# Mutating a minibinder against a RelE/StbE family toxin

The target was an addiction module toxin of the RelE/StbE family, from Lactobacillales.

Target sequence: MKIEATTKFLKAAKKLKKKHYNIGKLSDAIQAIVDDDHGKLQGMKHHKLKGIWSGFDEIHIESNWLLIYYIEGDRLKLVLTDTGSHDNLFG

Starting minibinder: MSEPSKKIKKILKRAEELSKEVKSDDLEVSLMMLRLKLKAQSDFTEEEVEEALREYERIEREAEEEANQ

This is the structural model for those sequences.
């Protein structure tokens, strides 16, 4: 699986790192997506987004730390789209 | 520390190539992305990736220090 990240995601990850968020948790969450680890993803409340976000997926790294992504093709490419608090992402 | 093995040098070269796809000026974010991308390749073990990325980080920090002289 090829892994890509948007500019929004990379800037958000840098901001969260500077706020002393545990980037290891972000990395572990992404690895769970790559591994298609259904148990871990269910534990992170994985669900598909709707409306204008149709086609995107969401998981919770923490209760107010979300990761937005999508997978192209039959698991060919993962696109890390954005990350942050619910308000920062949707507000 | 001794010279990296041929396998580690290969992974290091791959990390350098992949770094062109990671458009972040933050070294820690870049290392996270490189680790994820390299681990997604079946040719390399986790230990080999971690060793190569330690060397990648060392080289990047030395280059930054030289640029500041």
């Amino acid at each position: 699986m090829k892994i890509e990240a948007t500019t929004k995601f990379l800037k958000a990850a840098k901001k969260l790192k500077k706020k002393h968020y545990n980037i290891g948790k972000l990395s572990d969450a992404i690895q769970a997506i790559v591994d298609d680890d259904h148990g871990k993803l269910q534990g992170m409340k994985h669900h598909k987004l709707k409306g204008i976000w149709s086609g995107f997926d969401e998981i919770h790294i923490e209760s107010n730390w979300l990761l937005i992504y999508y997978i192209e093709g039959d698991r060919l490419k993962l696109v890390l789209t954005d990350t942050g608090s619910h308000d920062n992402l949707f507000g | 520390m001794s010279e990296p093995s041929k396998k580690i040098k290969k992974i290091l070269k791959r990390a350098e190539e992949l770094s062109k796809e990671v458009k972040s000026d933050d070294l820690e974010v870049s290392l996270m992305m490189l680790r994820l991308k390299l681990k997604a390749q079946s040719d390399f073990t986790e230990e080999e990736v971690e060793e190569a990325l330690r060397e990648y980080e060392r080289i990047e920090r030395e280059a930054e220090e030289e640029a500041n002289q």

All structures and binding effects described here were predicted by computation rather than measured.

## M32W

The first mutant put tryptophan in place of Met32, which reached from the binder's second helix to target Phe9, Ile23, Leu26 and Ser27. Predicted affinity decreased sharply, and no reliable bound structure emerged. A rigid indole probably could not fit where flexible methionine had.

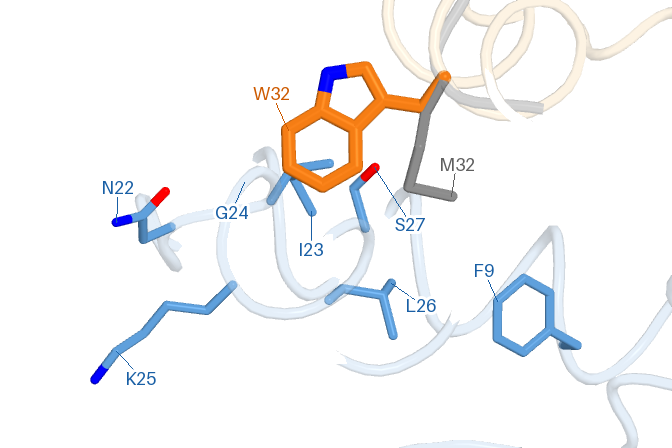
M32W overlaid on the earlier pose near target Phe9, Ile23, Leu26 and Ser27, with the old side chain gray, the new one orange and target residues blue. Only one of the repeated predictions is pictured each time, with dashes for its possible hydrogen bonds; some don't hold up in repeat predictions, and the text doesn't count them.

## V29A

Binder Val29, on helix 2 against target Ala13 and Lys14, was trimmed to alanine. This mutant was predicted to bind far more weakly and could not be placed with confidence. Losing two methyl groups likely left a gap against the target helix.

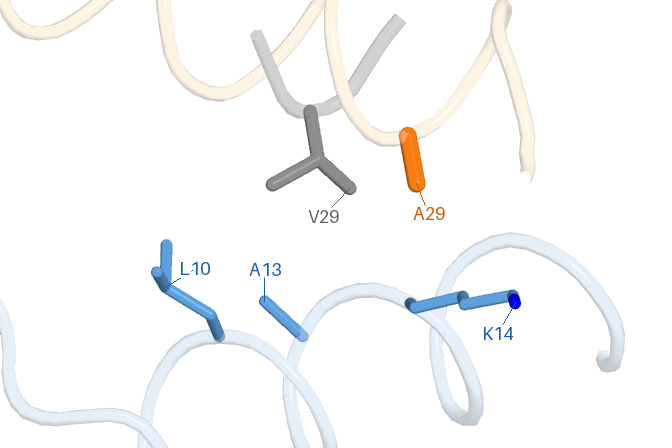
V29A beside target Leu10, Ala13 and Lys14.

## L36H

Farther along helix 2, Leu36 rested on target Ile30 and was changed to histidine. The mutation was expected to hurt binding badly, and the binding mode became uncertain. A polar ring was presumably a poor partner for the aliphatic isoleucine.

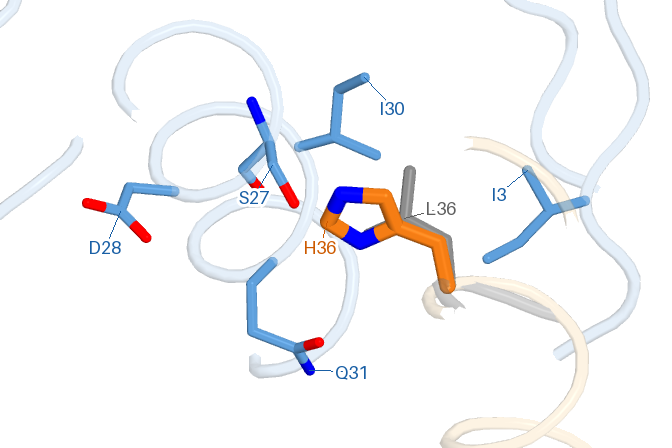
L36H overlaid on the earlier pose, with target Ser27, Ile30 and Gln31.

## E21K

This mutation reversed the charge of Glu21, a helix 1 residue that only grazed target Lys2. It was predicted to diminish binding greatly. The new lysine made no lasting contact. So marginal a loss did not explain the result, though repulsion from the lysine-rich target may have contributed.

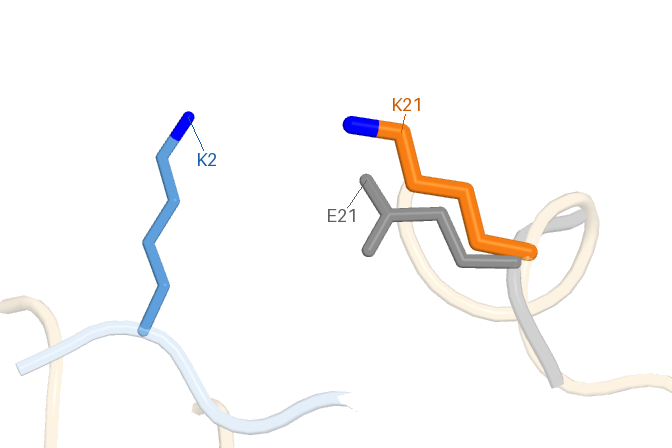
E21K near target Lys2.

## E21Q, E28Q and V29W

Glutamines replaced binder Glu21, near target Lys2, and Glu28, salt-bridged to target Lys17, while tryptophan replaced Val29 against target Ala13 and Lys14. Predicted affinity fell steeply, with no convincing complex. Lost charge and crowding were both plausible causes, but could not be separated.

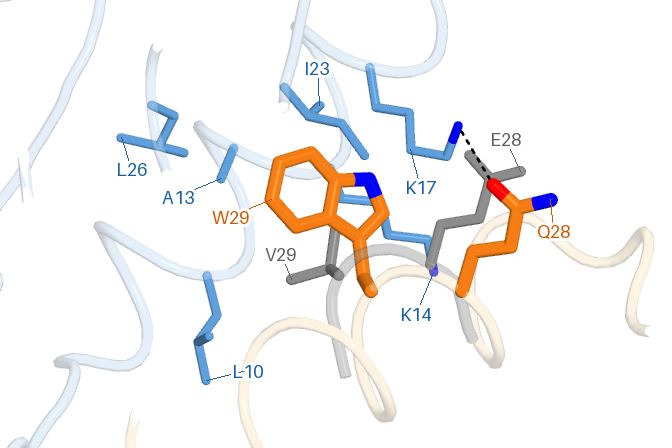
V29W and E28Q with target Ala13, Lys14 and Lys17.

## K39L

Lys39, late in binder helix 2, brushed target Gln31 and was mutated to leucine. The change was expected to reduce affinity severely, so the starting design remained the current lead. The mutant had no dependable placement, and the light original contact offered little explanation.

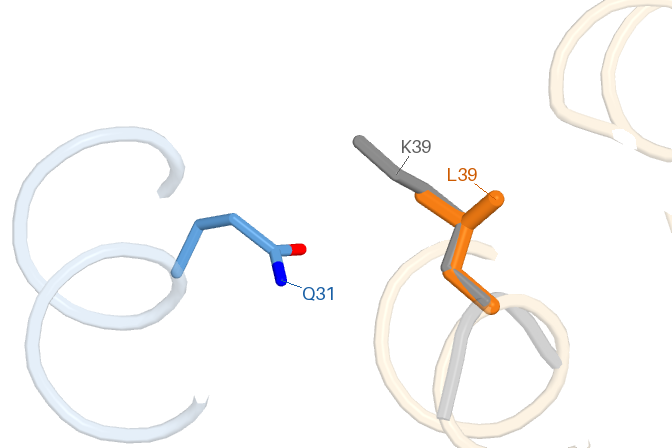
K39L overlaid on the earlier pose beside target Gln31.

## K37M

Methionine replaced Lys37 of helix 2, which had hydrogen-bonded to the backbone of target Ile3. The mutant was predicted to bind more tightly and became the current lead. Met37 lay against Ile3, and binder Val22 gained contact with target Leu10. Nonpolar packing probably repaid the lost hydrogen bond, without the cost of partly burying a charge.

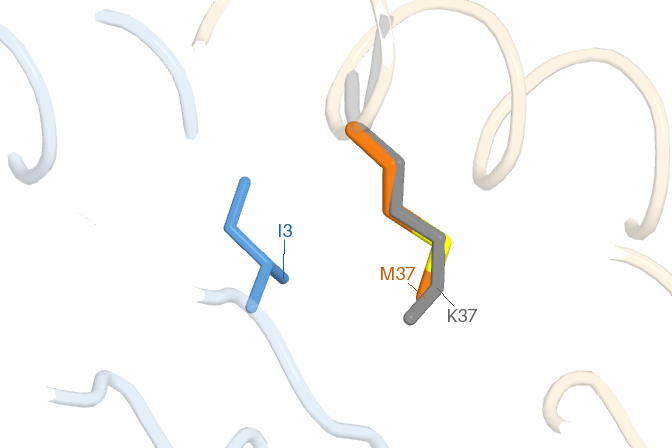
K37M beside target Ile3.

## D43E

Asp43, in the loop after binder helix 2, had no persistent partner on the target and was lengthened to glutamate. Predicted affinity was essentially unchanged, and the current lead stood. Glu43 likewise found no partner, consistent with a conservative swap outside the interface.

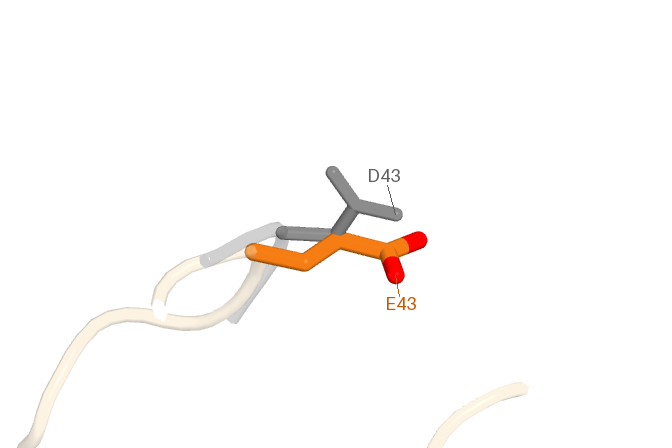
D43E, with no target residue close enough to draw.

## S30E

Ser30 sat on helix 2 without engaging the target and was changed to glutamate. This was expected neither to help nor to hurt, and it was not kept. Glu30 also stayed clear of the target, suggesting that extra negative charge was not enough in itself.

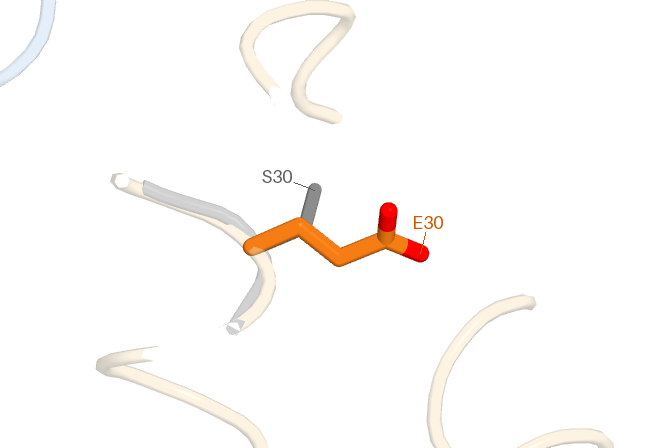
S30E, with no target residue in drawing range.

## Q41G, S42G and D43E

Binder loop residues Gln41, Ser42 and Asp43, none in steady contact with the target, became two glycines and a glutamate. Together the mutations were expected to enhance affinity, and all joined K37M in the current lead.

Gly41 lightly touched target Met1 and Lys2, Gly42 remained free, and Glu43 formed a backbone hydrogen bond with target Lys2. Binder Asp25 switched its salt bridge from target Lys14 to Lys17 and settled against Lys17 and Lys18, while binder Val22 and Ser24 left target Leu10. Since D43E alone had been neutral, the glycines may have let the loop adopt a better-fitting shape, although neither was tested separately.

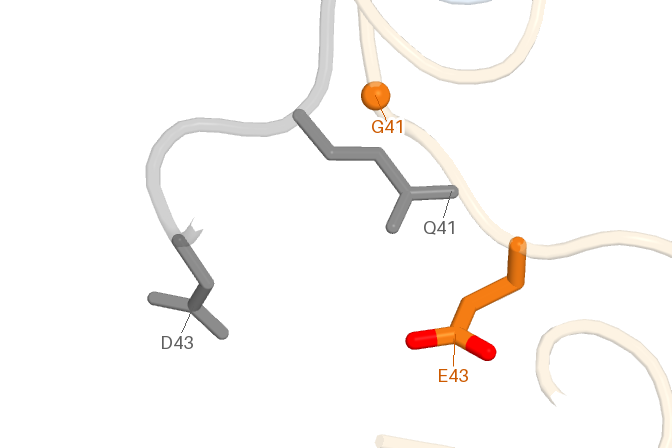
Q41G and D43E, with no target residue near enough to show.

## E28N

Binder Glu28 lay along target Lys17 and paired with its charge before being changed to asparagine. A large decrease in predicted affinity followed. Asn28 scarcely reached the lysine, so the position appeared to need glutamate's length, its charge or both.

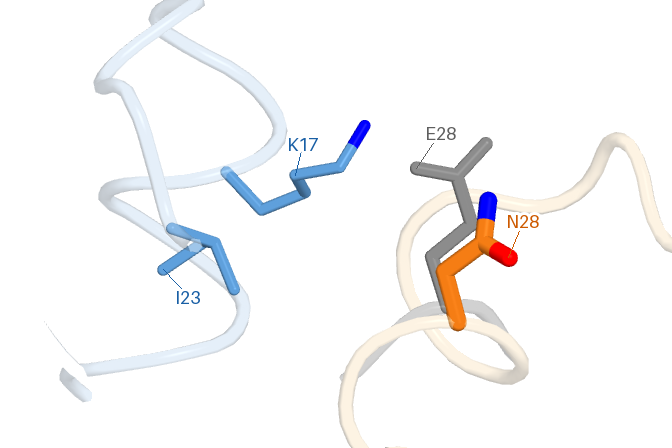
E28N with target Lys17 and Ile23.

## M37I

Isoleucine took the place of binder Met37, which leaned on target Ile3. This mutant was predicted to bind much more weakly. Ile37 still met Ile3, so the contacts did not account for the loss. Perhaps a shorter, β-branched side chain fitted less comfortably than methionine.

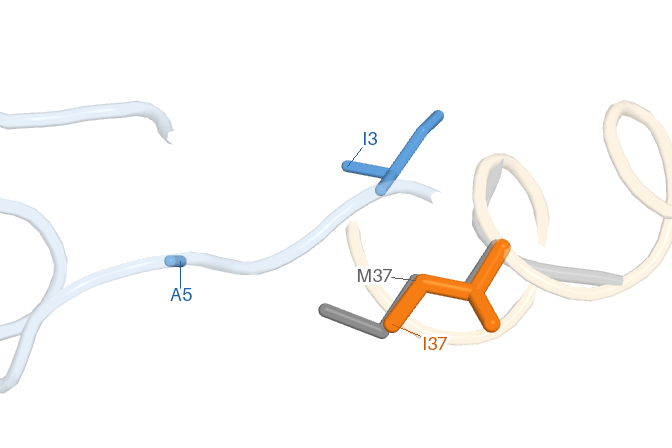
M37I near target Ile3 and Ala5.

## A40G, E43F and R58I

This mutant altered binder Ala40, which touched target Ile3; Glu43, with its backbone hydrogen bond to target Lys2; and Arg58 of helix 3, close to the like charge of target Lys14. The combination was predicted to diminish binding substantially.

The binder shifted, with Gly40 just skimming target Met1 and neither Phe43 nor Ile58 holding a contact. Binder Asp25 returned to target Lys14, and binder Asp26 took over target Lys17. Any relief from repulsion was apparently outweighed, possibly by loosening around the end of helix 2.

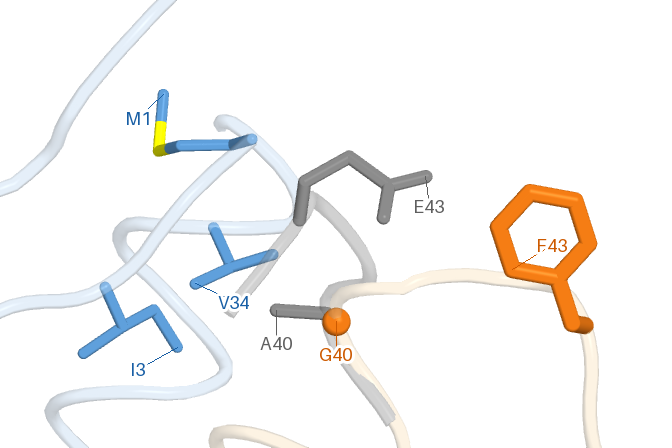
A40G and E43F with target Met1, Ile3 and Val34.

## D25E

Asp25, at the start of binder helix 2, touched target Lys17 and Lys18 and was salt-bridged to the former. Extending it to glutamate left predicted affinity about the same, and aspartate was retained. Glu25 touched both lysines without the bridge, while binder Val29 and Leu36 lost contact with target Lys17 and Ser27, respectively. Having an acid nearby may have mattered more than its exact geometry.

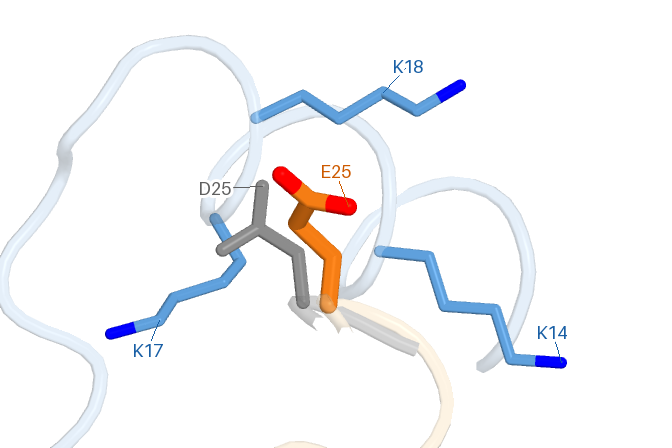
D25E beside target Lys14, Lys17 and Lys18.

## D26T, L36A and M37E

Three helix 2 residues changed: Asp26, which lay against target Lys14 and paired with Lys18; Leu36, on target Ser27 and Ile30; and Met37, on target Ile3. The set was expected to reduce affinity drastically and gave no trustworthy complex. Removing a salt bridge, shrinking a hydrophobic side chain and charging a nonpolar contact could each have contributed.

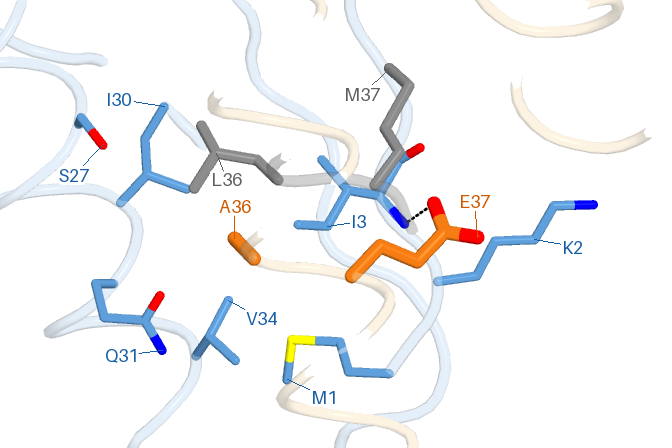
L36A and M37E with target Ile3, Ser27 and Ile30.

## D26Q, K39Y and A40Y

Here glutamine replaced binder Asp26, beside target Lys14 and Lys18, and tyrosines replaced Lys39 and Ala40, which rested on target Gln31 and Ile3, respectively. Predicted affinity decreased markedly, and the bound arrangement was unresolved. The rings may have crowded a close approach, though the lost acid was another candidate.

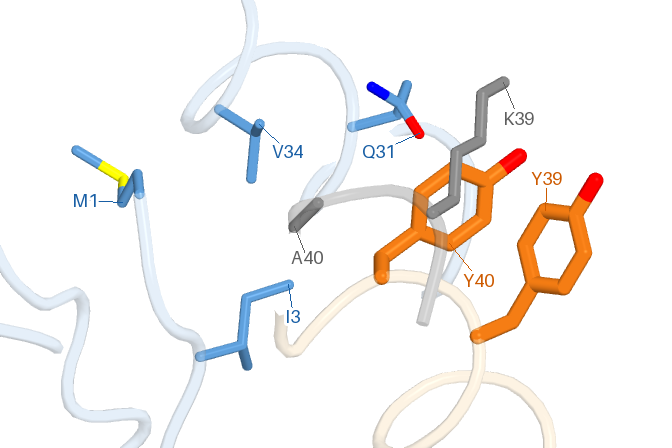
A40Y and K39Y overlaid on the earlier pose, with target Met1, Ile3, Gln31 and Val34.

## V29F, M32L and M33F

These mutations changed the nonpolar face of helix 2, where Val29 met target Ala13, Lys14 and Lys17, Met32 met target Ile23, Leu26 and Ser27, and Met33 met target Leu80. The mutant was predicted to bind far more weakly and found no well-defined position. All three replacements were hydrophobic, which pointed to shape as the problem without singling out one residue.

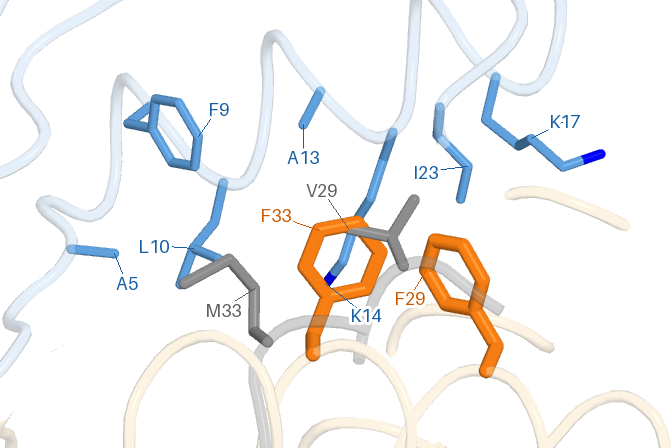
V29F and M33F overlaid on the earlier pose, with target Ala5, Phe9, Leu10, Ala13 and Lys14.

## S5E

Ser5, early in binder helix 1 and without a regular target contact, became glutamate. The mutation was predicted to boost binding and was carried into the current lead. Glu5 made no stable contact either, leaving the gain unexplained by the interface. An acid near the helix's N-terminus might have stabilized it, or attracted the basic target from a distance.

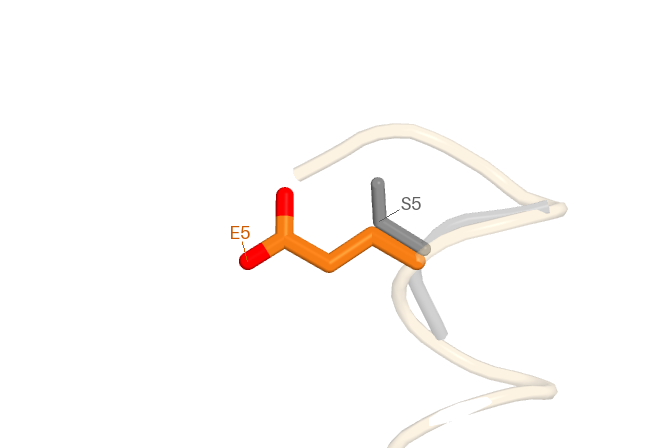
S5E, with no target residue close enough to appear.

## E55F

Glu55 on binder helix 3, salt-bridged to target Lys14, was replaced by phenylalanine. This was expected to hurt binding considerably and was not kept. Phe55 did not engage the target, and the bridge from binder Asp26 to target Lys18 also disappeared. Binder Glu28 gained a bridge to target Lys17, Gly42 gained a backbone hydrogen bond to target Met1, and Arg58 no longer sat near target Lys14, but these changes seemingly could not offset the lost ion pairs.

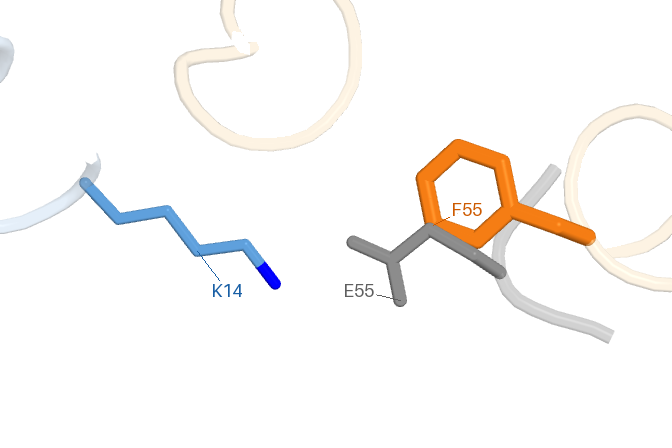
E55F near target Lys14.

## The final design and what the target favored

The best design carried S5E, K37M, Q41G, S42G and D43E. It was predicted to bind far more tightly than the starting minibinder, through a confidently modelled interface.

Final sequence: MSEPEKKIKKILKRAEELSKEVKSDDLEVSLMMLRLMLKAGGEFTEEEVEEALREYERIEREAEEEANQ

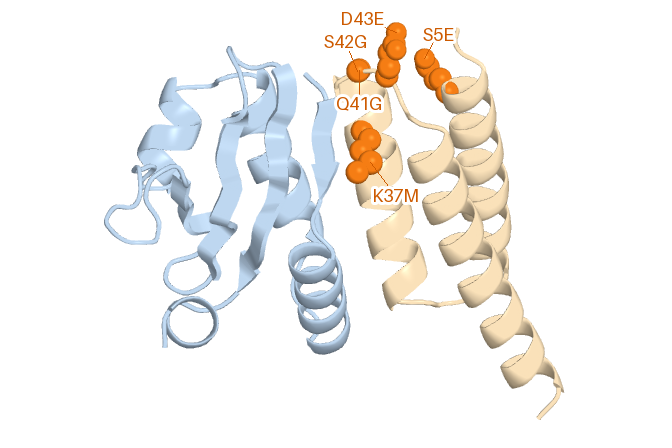
The final complex, with the target pale blue, the binder pale orange and side chains that differ from the start as orange spheres.

The predictions favored a closely fitted nonpolar face on binder helix 2: compact Val29 against target Ala13 and Lys14, flexible Met32 against target Ile23 and Leu26, Met33 on target Leu80, aliphatic Leu36 on target Ile30, and unbranched Met37 on target Ile3. Beyond these, Lys39 lay against target Gln31, and small Ala40 fitted against target Ile3 and Val34 while making a backbone hydrogen bond to Met1. A glycine-rich binder loop followed, with Glu43 hydrogen-bonded to target Lys2.

Around that face, the models favored acids facing the target's lysines: binder Asp25, Asp26 and Glu28 by target Lys14, Lys17 and Lys18, Glu55 at target Lys14, and the untested Glu48 at target Lys2. They disfavored aromatic bulk on the nonpolar face, a smaller residue at binder position 29, histidine at 36, isoleucine at 37 and leucine at 39, as well as charge reversal at 21 and loss of the acid at 28 or 55.